Q: An arginine on a strand of isocitrate lyase takes hydrogen bonds from both chains of this antibody Fv. What surrounds it?

The target is: MIGVGNGVRVYLACGVTDMRKGISGLAALAQDRLRQDPTSGALFAFRGRRGDRIKILTWDGQGFCLYYKVLETGRFPWPSPAEGVARLTAAQMAMLWEGIDWRRPSWSAPPSRVA

The starting design is: VH: EVQLVESGGGLVQPGGSLRLSCAASGFTFEKYSMNWVRQAPGKGLEWVGEIKNKAQGGTTHYAESVKGRFTISRDDSKNSLYLQMNSLKTEDTAVYYCARFGGYLDGGFWILPLDSPWGQGTTVTVSS VL: DIVMTQTPLSLSVTPGQPASISCKSSQSLLDSNGATYLNWVLQKPGQSPQRLIYYVSKRDSGVPDRFSGSGSGTDFTLKISRVEAEDVGVYYCMQSLRPPTFGQGTKLEIK

Structure prediction before any mutation:
């Protein structure tokens, strides 16, 4: 079970990721494509072409953990851009993992953000 | 590849009006909030205002120093940002930059801006 | 409004020597989503501003690794490990948690 703690940073790789990539390949993607430190303790999420497969990479202080989930039916919700990086809250990541579609627009006015 | 190009600066008398434009290229302009920032001669950077994208209601926000006198608008079909400046004062003399700071929402996902482009600036001089 | 205070306001540095710029914000720049919205912007002589660092410590593309950012909450530092001639200009810290505000700027010169 993935326990997403309060304050954990969550990044998604927009677009398609080759699901044959293992820990080292996905860590390279986090560094090169997402411009993030793969050993930072953040969660890095990647989705395959068909949308039924997700890999989540994280560093736990001693090593890399790789979580891999394949849906029997349906697809994980994902950003529409073919490349780039998206950020999620811990709550949104937990819902994404459970296959819950949380993508209703937020009506609360968040602070202005420049990154 | 990404570019922001300001235009419309010039010399204007106190109390006058001037409209600045910013032409954007190399990115999906309509998805982003856009900003105006100014710099008086020999001074630091001062944020002027922003306009949100259509998905966020296209709302505008202004620094107190310009509120009520300046109006920001955008035309997404022309990839253009505008600053209408009315009731100009000598303290409005500055180089005016357009800039893209933030990311955008895509279906509930916050897309991070891996770059933060600024235009080259256009000079406004308010003088008798 | 969040007030950004930079020190020093000017630096004169011998090439190859380190430089350090401090920035303090009047309130925490840490958001509930875990991000800290502190940026560093450089304006070289005769040029428009360009972002160097976002999220306190993340370098923009093409920014040399001799630039490093650190800090948390309200206290932030930009360091240049070995100043080069191309580093001259005015450095601004900028917060983006609220409508943006800038520090006063720190002018870096080569001695």
């Amino acid at each position: 079970m993935i326990g997403v703690g309060n304050g954990v940073r969550v990044y998604l790789a927009c677009g398609v990721t080759d699901m044959r990539k293992g820990i080292s390949g996905l860590a390279a993607l986090a560094q090169d494509r997402l411009r993030q430190d793969p050993t930072s303790g953040a969660l890095f999420a990647f989705r395959g072409r068909r949308g039924d497969r997700i890999k989540i990479l994280t560093w736990d202080g001693q090593g890399f953990c790789l979580y891999y989930k394949v849906l029997e039916t349906g697809r994980f919700p994902w950003p529409s851009p073919a490349e780039g990086v998206a950020r999620l809250t811990a709550a949104q990541m937990a819902m994404l993992w459970e296959g819950i579609d949380w993508r209703r627009p937020s009506w609360s006015a968040p602070p202005s953000r420049v990154a | 590849e990404v570019q922001l190009v300001e235009s419309g600066g010039g010399l204007v008398q106190p109390g006058g009006s001037l409209r600045l434009s910013c032409a954007a290229s190399g990115f999906t302009f309509e998805k982003y909030s856009m900003n105006w920032v100014r710099q008086a001669p020999g001074k630091g950077l001062e944020w002027v205002g922003e306009i949100k994208n259509k998905a966020q209601g296209g709302t505008t926000h202004y620094a107190e120093s310009v509120k009520g006198r300046f109006t920001i608008s955008r035309d997404d079909s022309k990839n253009s940002l505008y600053l209408q400046m009315n009731s100009l004062k000598t303290e409005d003399t500055a180089v005016y930059y357009c800039a893209r700071f933030g990311g955008y929402l895509d279906g509930g996902f916050w897309i991070l801006p891996l770059d933060s482009p600024w235009g080259q600036g256009t000079t406004v001089t308010v003088s008798s | 409004d969040i007030v950004m205070t930079q020190t020093p306001l000017s630096l004169s540095v011998t090439p190859g020597q380190p430089a350090s710029i401090s920035c303090k914000s009047s309130q925490s720049l840490l958001d509930s989503n875990g991000a800290t919205y502190l940026n560093w912007v450089l304006q070289k002589p005769g040029q428009s501003p360009q972002r160097l660092i976002y999220y306190v410590s993340k370098r923009d593309s093409g920014v040399p690794d001799r630039f490093s950012g650190s800090g948390s909450g309200t206290d932030f530092t930009l360091k240049i490990s070995r100043v080069e001639a191309e580093d001259v200009g005015v450095y601004y810290c900028m917060q983006s948690l609220r409508p943006p505000t800038f520090g006063q700027g720190t002018k870096l010169e080569i001695k």

A: That is Arg87, numbering each chain sequentially. All structures here are computed, as is every verdict on whether binding rises, falls or holds; none is measured. In CDR-H3, heavy-chain Trp110 and Leu112 pair backbone to backbone with target Arg87 and Val85, while heavy-chain Phe109 nestles among target residues including Leu12, Trp78 and Leu88.

Q: How's binding affected by heavy-chain F101G?

A: Very negatively, in the prediction. This CDR-H3 phenylalanine has no consistent target contact, yet with glycine the antibody cannot be placed reliably. The contacts don't explain the loss.

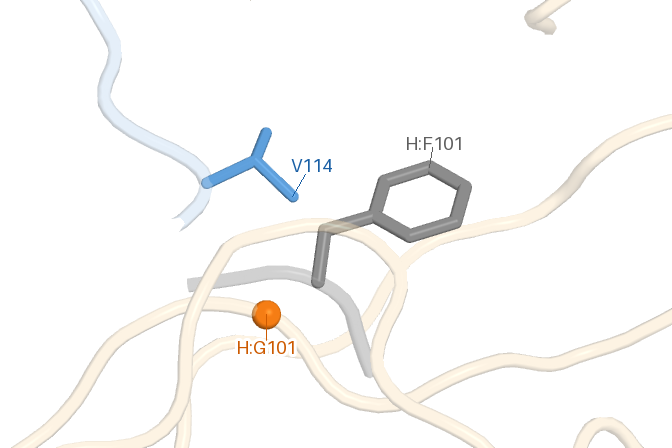
Heavy-chain F101G is laid onto the earlier pose near target Val114, with the old side chain gray, the new orange and target residues blue. Here and below, any dashes link polar atoms that lie close in one sampled model; some don't hold up in repeat predictions, and the text doesn't count them.

Q: Evaluate the effect of heavy-chain I111L on affinity.

A: Predicted affinity decreases sharply. The CDR-H3 isoleucine rests against target Pro79, Pro81 and Ala86, whereas leucine yields no dependable pose. The two are equal in size, so branching probably matters.

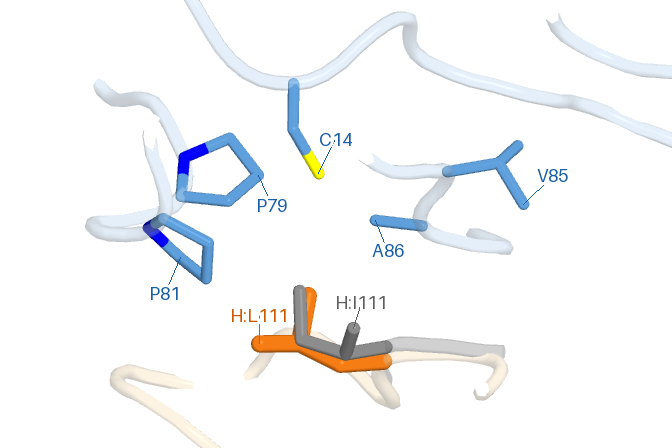
Heavy-chain I111L appears with target Pro79, Pro81 and Ala86.

Q: State how heavy-chain G107I/L114F with light-chain R98I alters the interaction.

A: The modelled interaction is greatly diminished, with no settled binding mode. Beforehand, heavy-chain Gly107 grazes target Arg103, heavy-chain Leu114 leans on target Val85, and light-chain Arg98 has no lasting contact. Extra bulk may crowd CDR-H3, but no single substitution can be blamed.

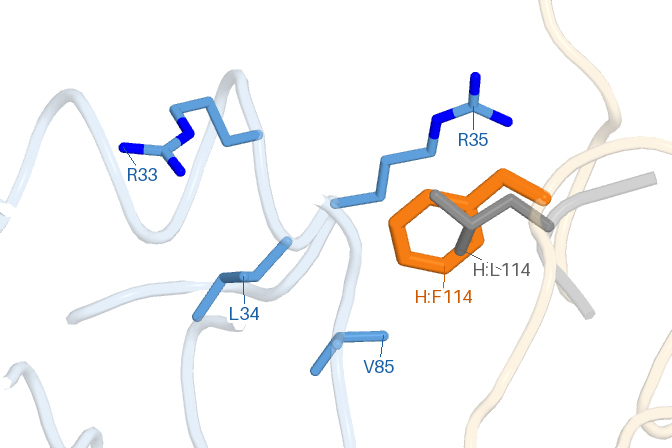
Heavy-chain L114F appears with target Arg33, Leu34, Arg35 and Val85.

Q: How's binding affected by heavy-chain D106S?

A: It is predicted to suffer badly. The aspartate hydrogen-bonds to the backbone and side chain of target Ser80 and touches Pro81 in the same loop. Serine, shorter and uncharged, leaves the pose uncertain, perhaps because it cannot supply those bonds.

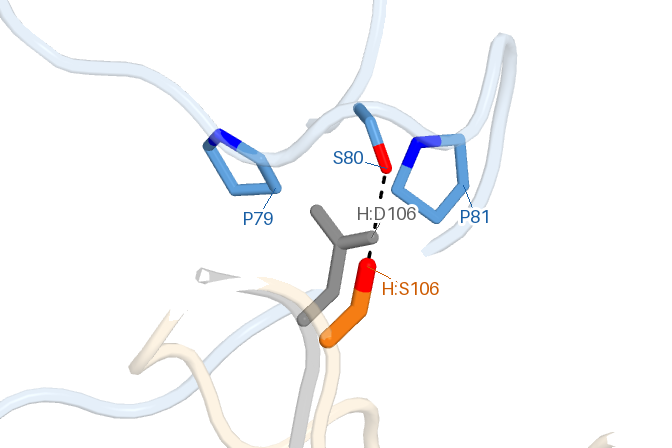
Heavy-chain D106S is shown with target Pro79, Ser80 and Pro81.

Q: What does heavy-chain F101Q do to affinity?

A: Computed affinity falls steeply. Like glycine, glutamine gives no trustworthy pose, though there is no steady contact to lose. The ring may support CDR-H3 from within. The start remains the running best.

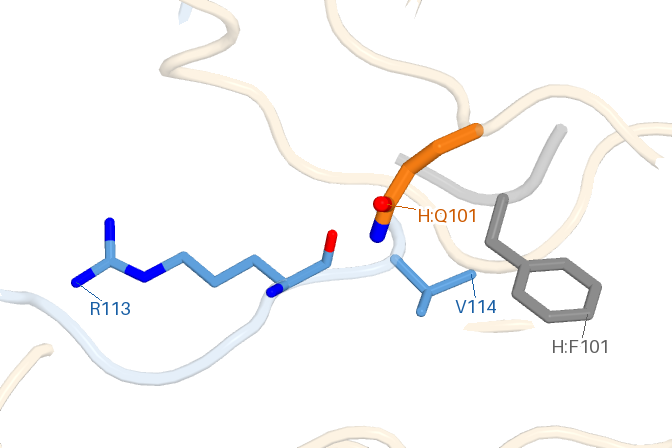
Heavy-chain F101Q is laid onto the earlier pose beside target Arg113 and Val114.

Q: How does light-chain A35D alter the interaction?

A: The predicted interaction is greatly enhanced, making this candidate the running best. Alanine in CDR-L1 only brushes target Arg87; aspartate forms salt bridges with both Arg87 and Arg9, so negative charge appears to suit this patch. Light-chain Gly34 also gains a backbone hydrogen bond to target Arg9, while heavy-chain Ile111 loses contact with target Pro79.

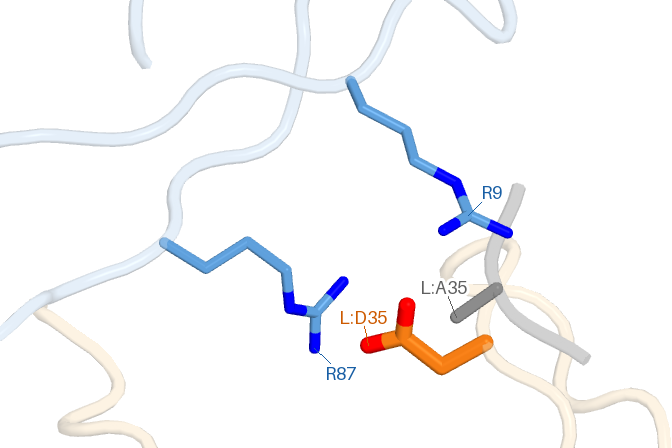
Light-chain A35D is shown with target Arg9 and Arg87.

Q: How's binding affected by light-chain G34E?

A: It isn't, really, in the prediction. The backbone bond to target Arg9 survives, presumably because it needs no particular side chain. Glutamate adds contact with target Gly7 to no evident benefit, so glycine stays.

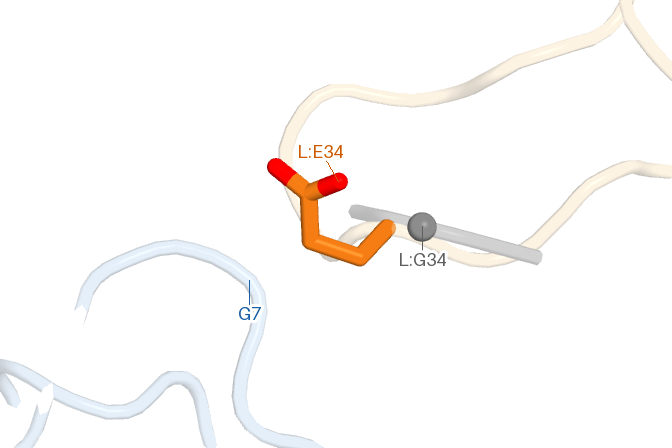
Light-chain G34E appears beside target Gly7.

Q: Evaluate heavy-chain I111Y with light-chain S96Q/P100W.

A: Expected affinity decreases greatly. Heavy-chain Ile111 sits against target Pro81; in CDR-L3, light-chain Ser96 skims the target's tail and Pro100 meets target Val114. With all three enlarged, no reliable pose emerges. Crowding is plausible, but its source is unresolved.

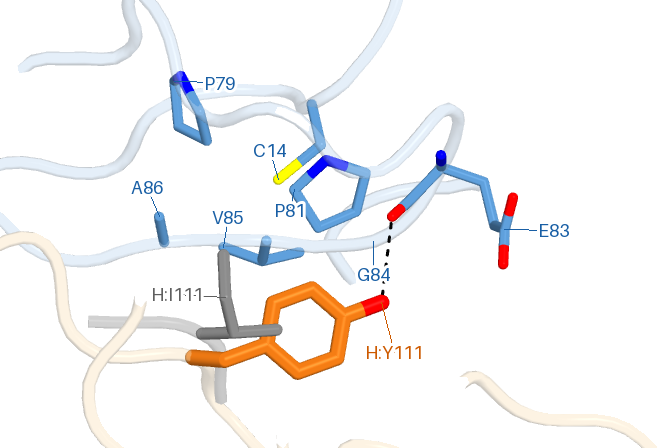
Heavy-chain I111Y appears with target Pro79, Pro81, Val85 and Ala86.

Q: State how heavy-chain W110D alters the interaction.

A: It leaves the modelled interaction essentially unaltered, and tryptophan stays. The bond to target Arg87 runs between backbones, which probably explains the tolerance. Heavy-chain Gly108 gains a backbone bond to target Gln92, and heavy-chain Phe109 a contact with target Ala86, without clear advantage.

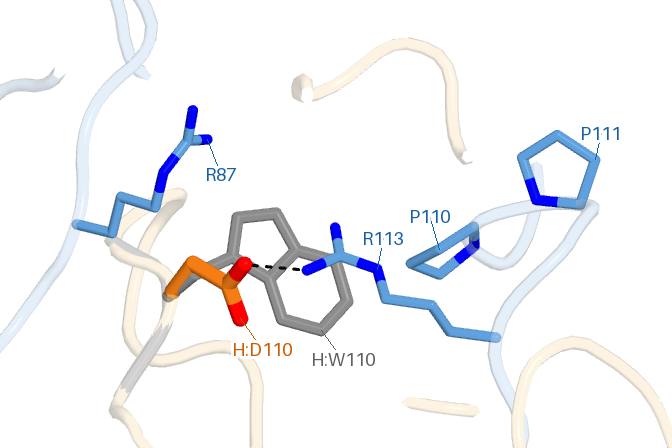
Heavy-chain W110D is drawn with target Arg87, Pro110, Pro111 and Arg113.

Q: How's binding affected by heavy-chain G107Q with light-chain Y37L/S61F?

A: Positively, by prediction, and all three join the running best. Where glycine only grazes target Arg103, glutamine's amide-tipped side chain offers reach, and the residue hydrogen-bonds to both Arg103 and Ser80. Heavy-chain Asp106 also settles against that serine. Light-chain Tyr37 gives up its hydrogen bond and packing with target Arg113, and light-chain Ser61 its faint touch on target Arg35; neither replacement makes steady contact. The substitutions arrive together, so credit cannot be divided.

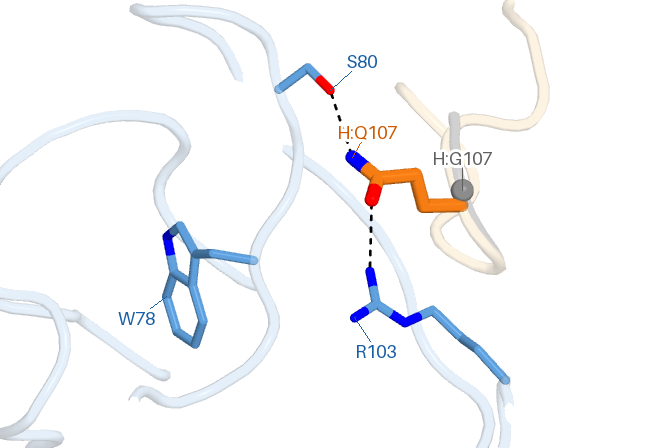
Heavy-chain G107Q is drawn with target Trp78, Ser80 and Arg103.

Q: Evaluate the effect of heavy-chain D106E on affinity.

A: Predicted affinity decreases. Glutamate keeps aspartate's contacts with target Ser80, and heavy-chain Lys31 gains a bond to that serine, but heavy-chain Gln107 loses its own. The extra length may disturb a closely spaced network.

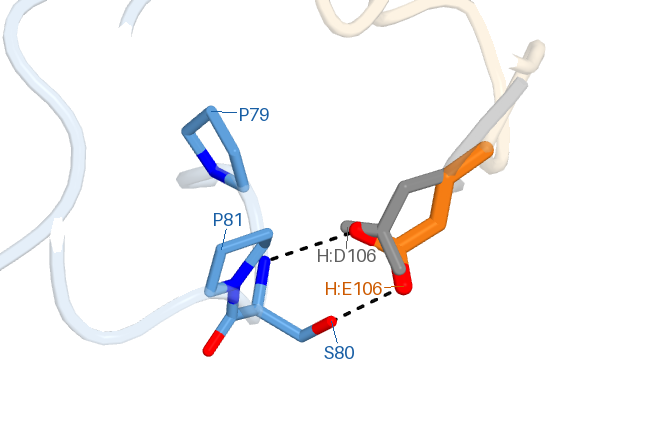
Heavy-chain D106E appears with target Pro79, Ser80 and Pro81.

Q: State how light-chain K58N alters the interaction.

A: The computed interaction is enhanced, and the running best takes asparagine. Either residue at this CDR-L2 position hydrogen-bonds to target Gln36, so the contacts don't explain the gain. Shedding positive charge near target Arg35 might help.

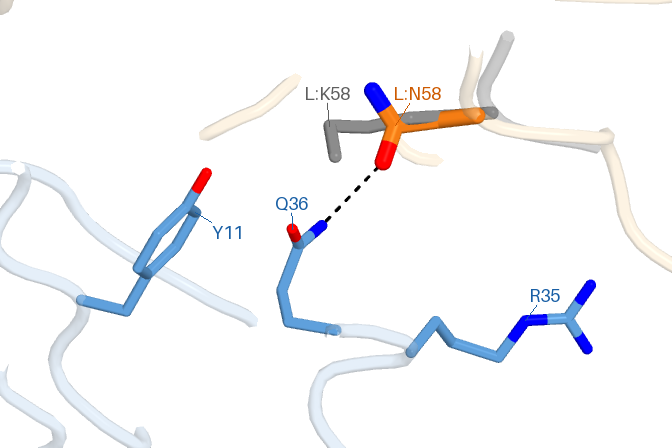
Light-chain K58N is shown with target Tyr11, Arg35 and Gln36.

Q: How's binding affected by heavy-chain D106E/Q107G with light-chain D35F?

A: Very negatively, as modelled. Heavy-chain Glu106 bonds to target Ser80 but no longer to its backbone, and heavy-chain Gly107 has only a backbone bond to target Arg103. Phenylalanine lies against target Arg87 without aspartate's salt bridge. The pose shifts, parting light-chain Asn33 from target Arg87 and breaking light-chain Arg59's bond to target Arg35. Several polar losses probably add up.

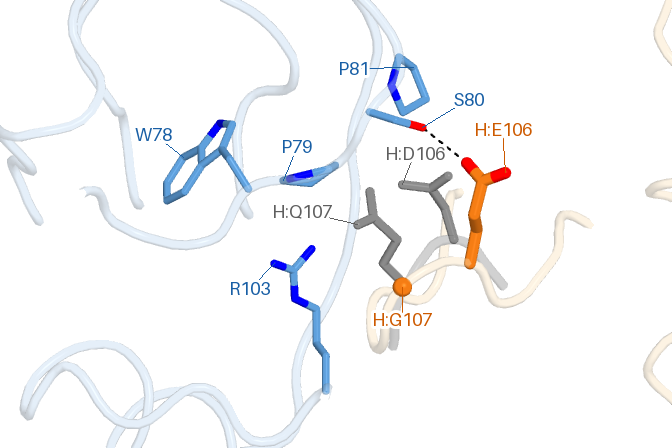
Heavy-chain D106E/Q107G appears with target Trp78, Ser80 and Arg103.

Q: What does heavy-chain Q107W do to affinity?

A: Expected affinity decreases, so glutamine stays. Its bonds to target Ser80 and Arg103 give way to just a backbone bond to Arg103, suggesting that a flexible amide suits this spot better than a bulky ring.

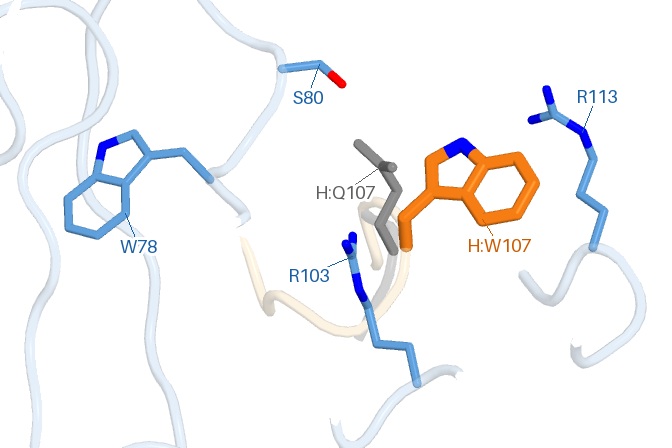
Heavy-chain Q107W is drawn with target Trp78, Ser80, Arg103 and Arg113.

Q: Which candidate ranks best overall?

A: The one carrying heavy-chain G107Q and light-chain A35D/Y37L/K58N/S61F. It is predicted to bind far better than the start, with a confidently modelled interface.

Its sequence is: VH: EVQLVESGGGLVQPGGSLRLSCAASGFTFEKYSMNWVRQAPGKGLEWVGEIKNKAQGGTTHYAESVKGRFTISRDDSKNSLYLQMNSLKTEDTAVYYCARFGGYLDQGFWILPLDSPWGQGTTVTVSS VL: DIVMTQTPLSLSVTPGQPASISCKSSQSLLDSNGDTLLNWVLQKPGQSPQRLIYYVSNRDFGVPDRFSGSGSGTDFTLKISRVEAEDVGVYYCMQSLRPPTFGQGTKLEIK

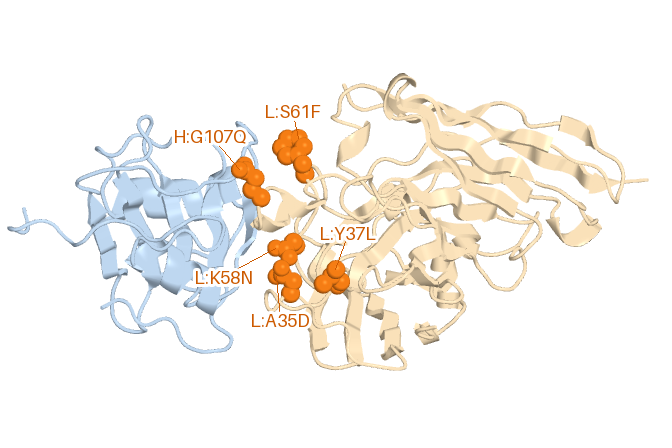
The whole final complex shows the target pale blue, the binder pale orange and side chains differing from the start as orange spheres.

Q: What does this target want from a binder?

A: The predictions favor a CDR-H3 that pairs its backbone with target Val85 and Arg87, supported by hydrophobic heavy-chain Phe109, Ile111, Leu112 and Leu114. Around target Ser80 and Arg103 they prefer polar side chains of suitable length, heavy-chain Asp106 and Gln107. They also favor acidic light-chain Asp35 facing target Arg87 and neutral light-chain Asn58 beside target Gln36. Heavy-chain 110 and light-chain 34 tolerate an acid without benefit, so negative charge appears useful only when well placed. The predictions argue against losing heavy-chain Phe101, reshaping its Ile111, changing the length of its Asp106, or putting a bulky ring at its position 107.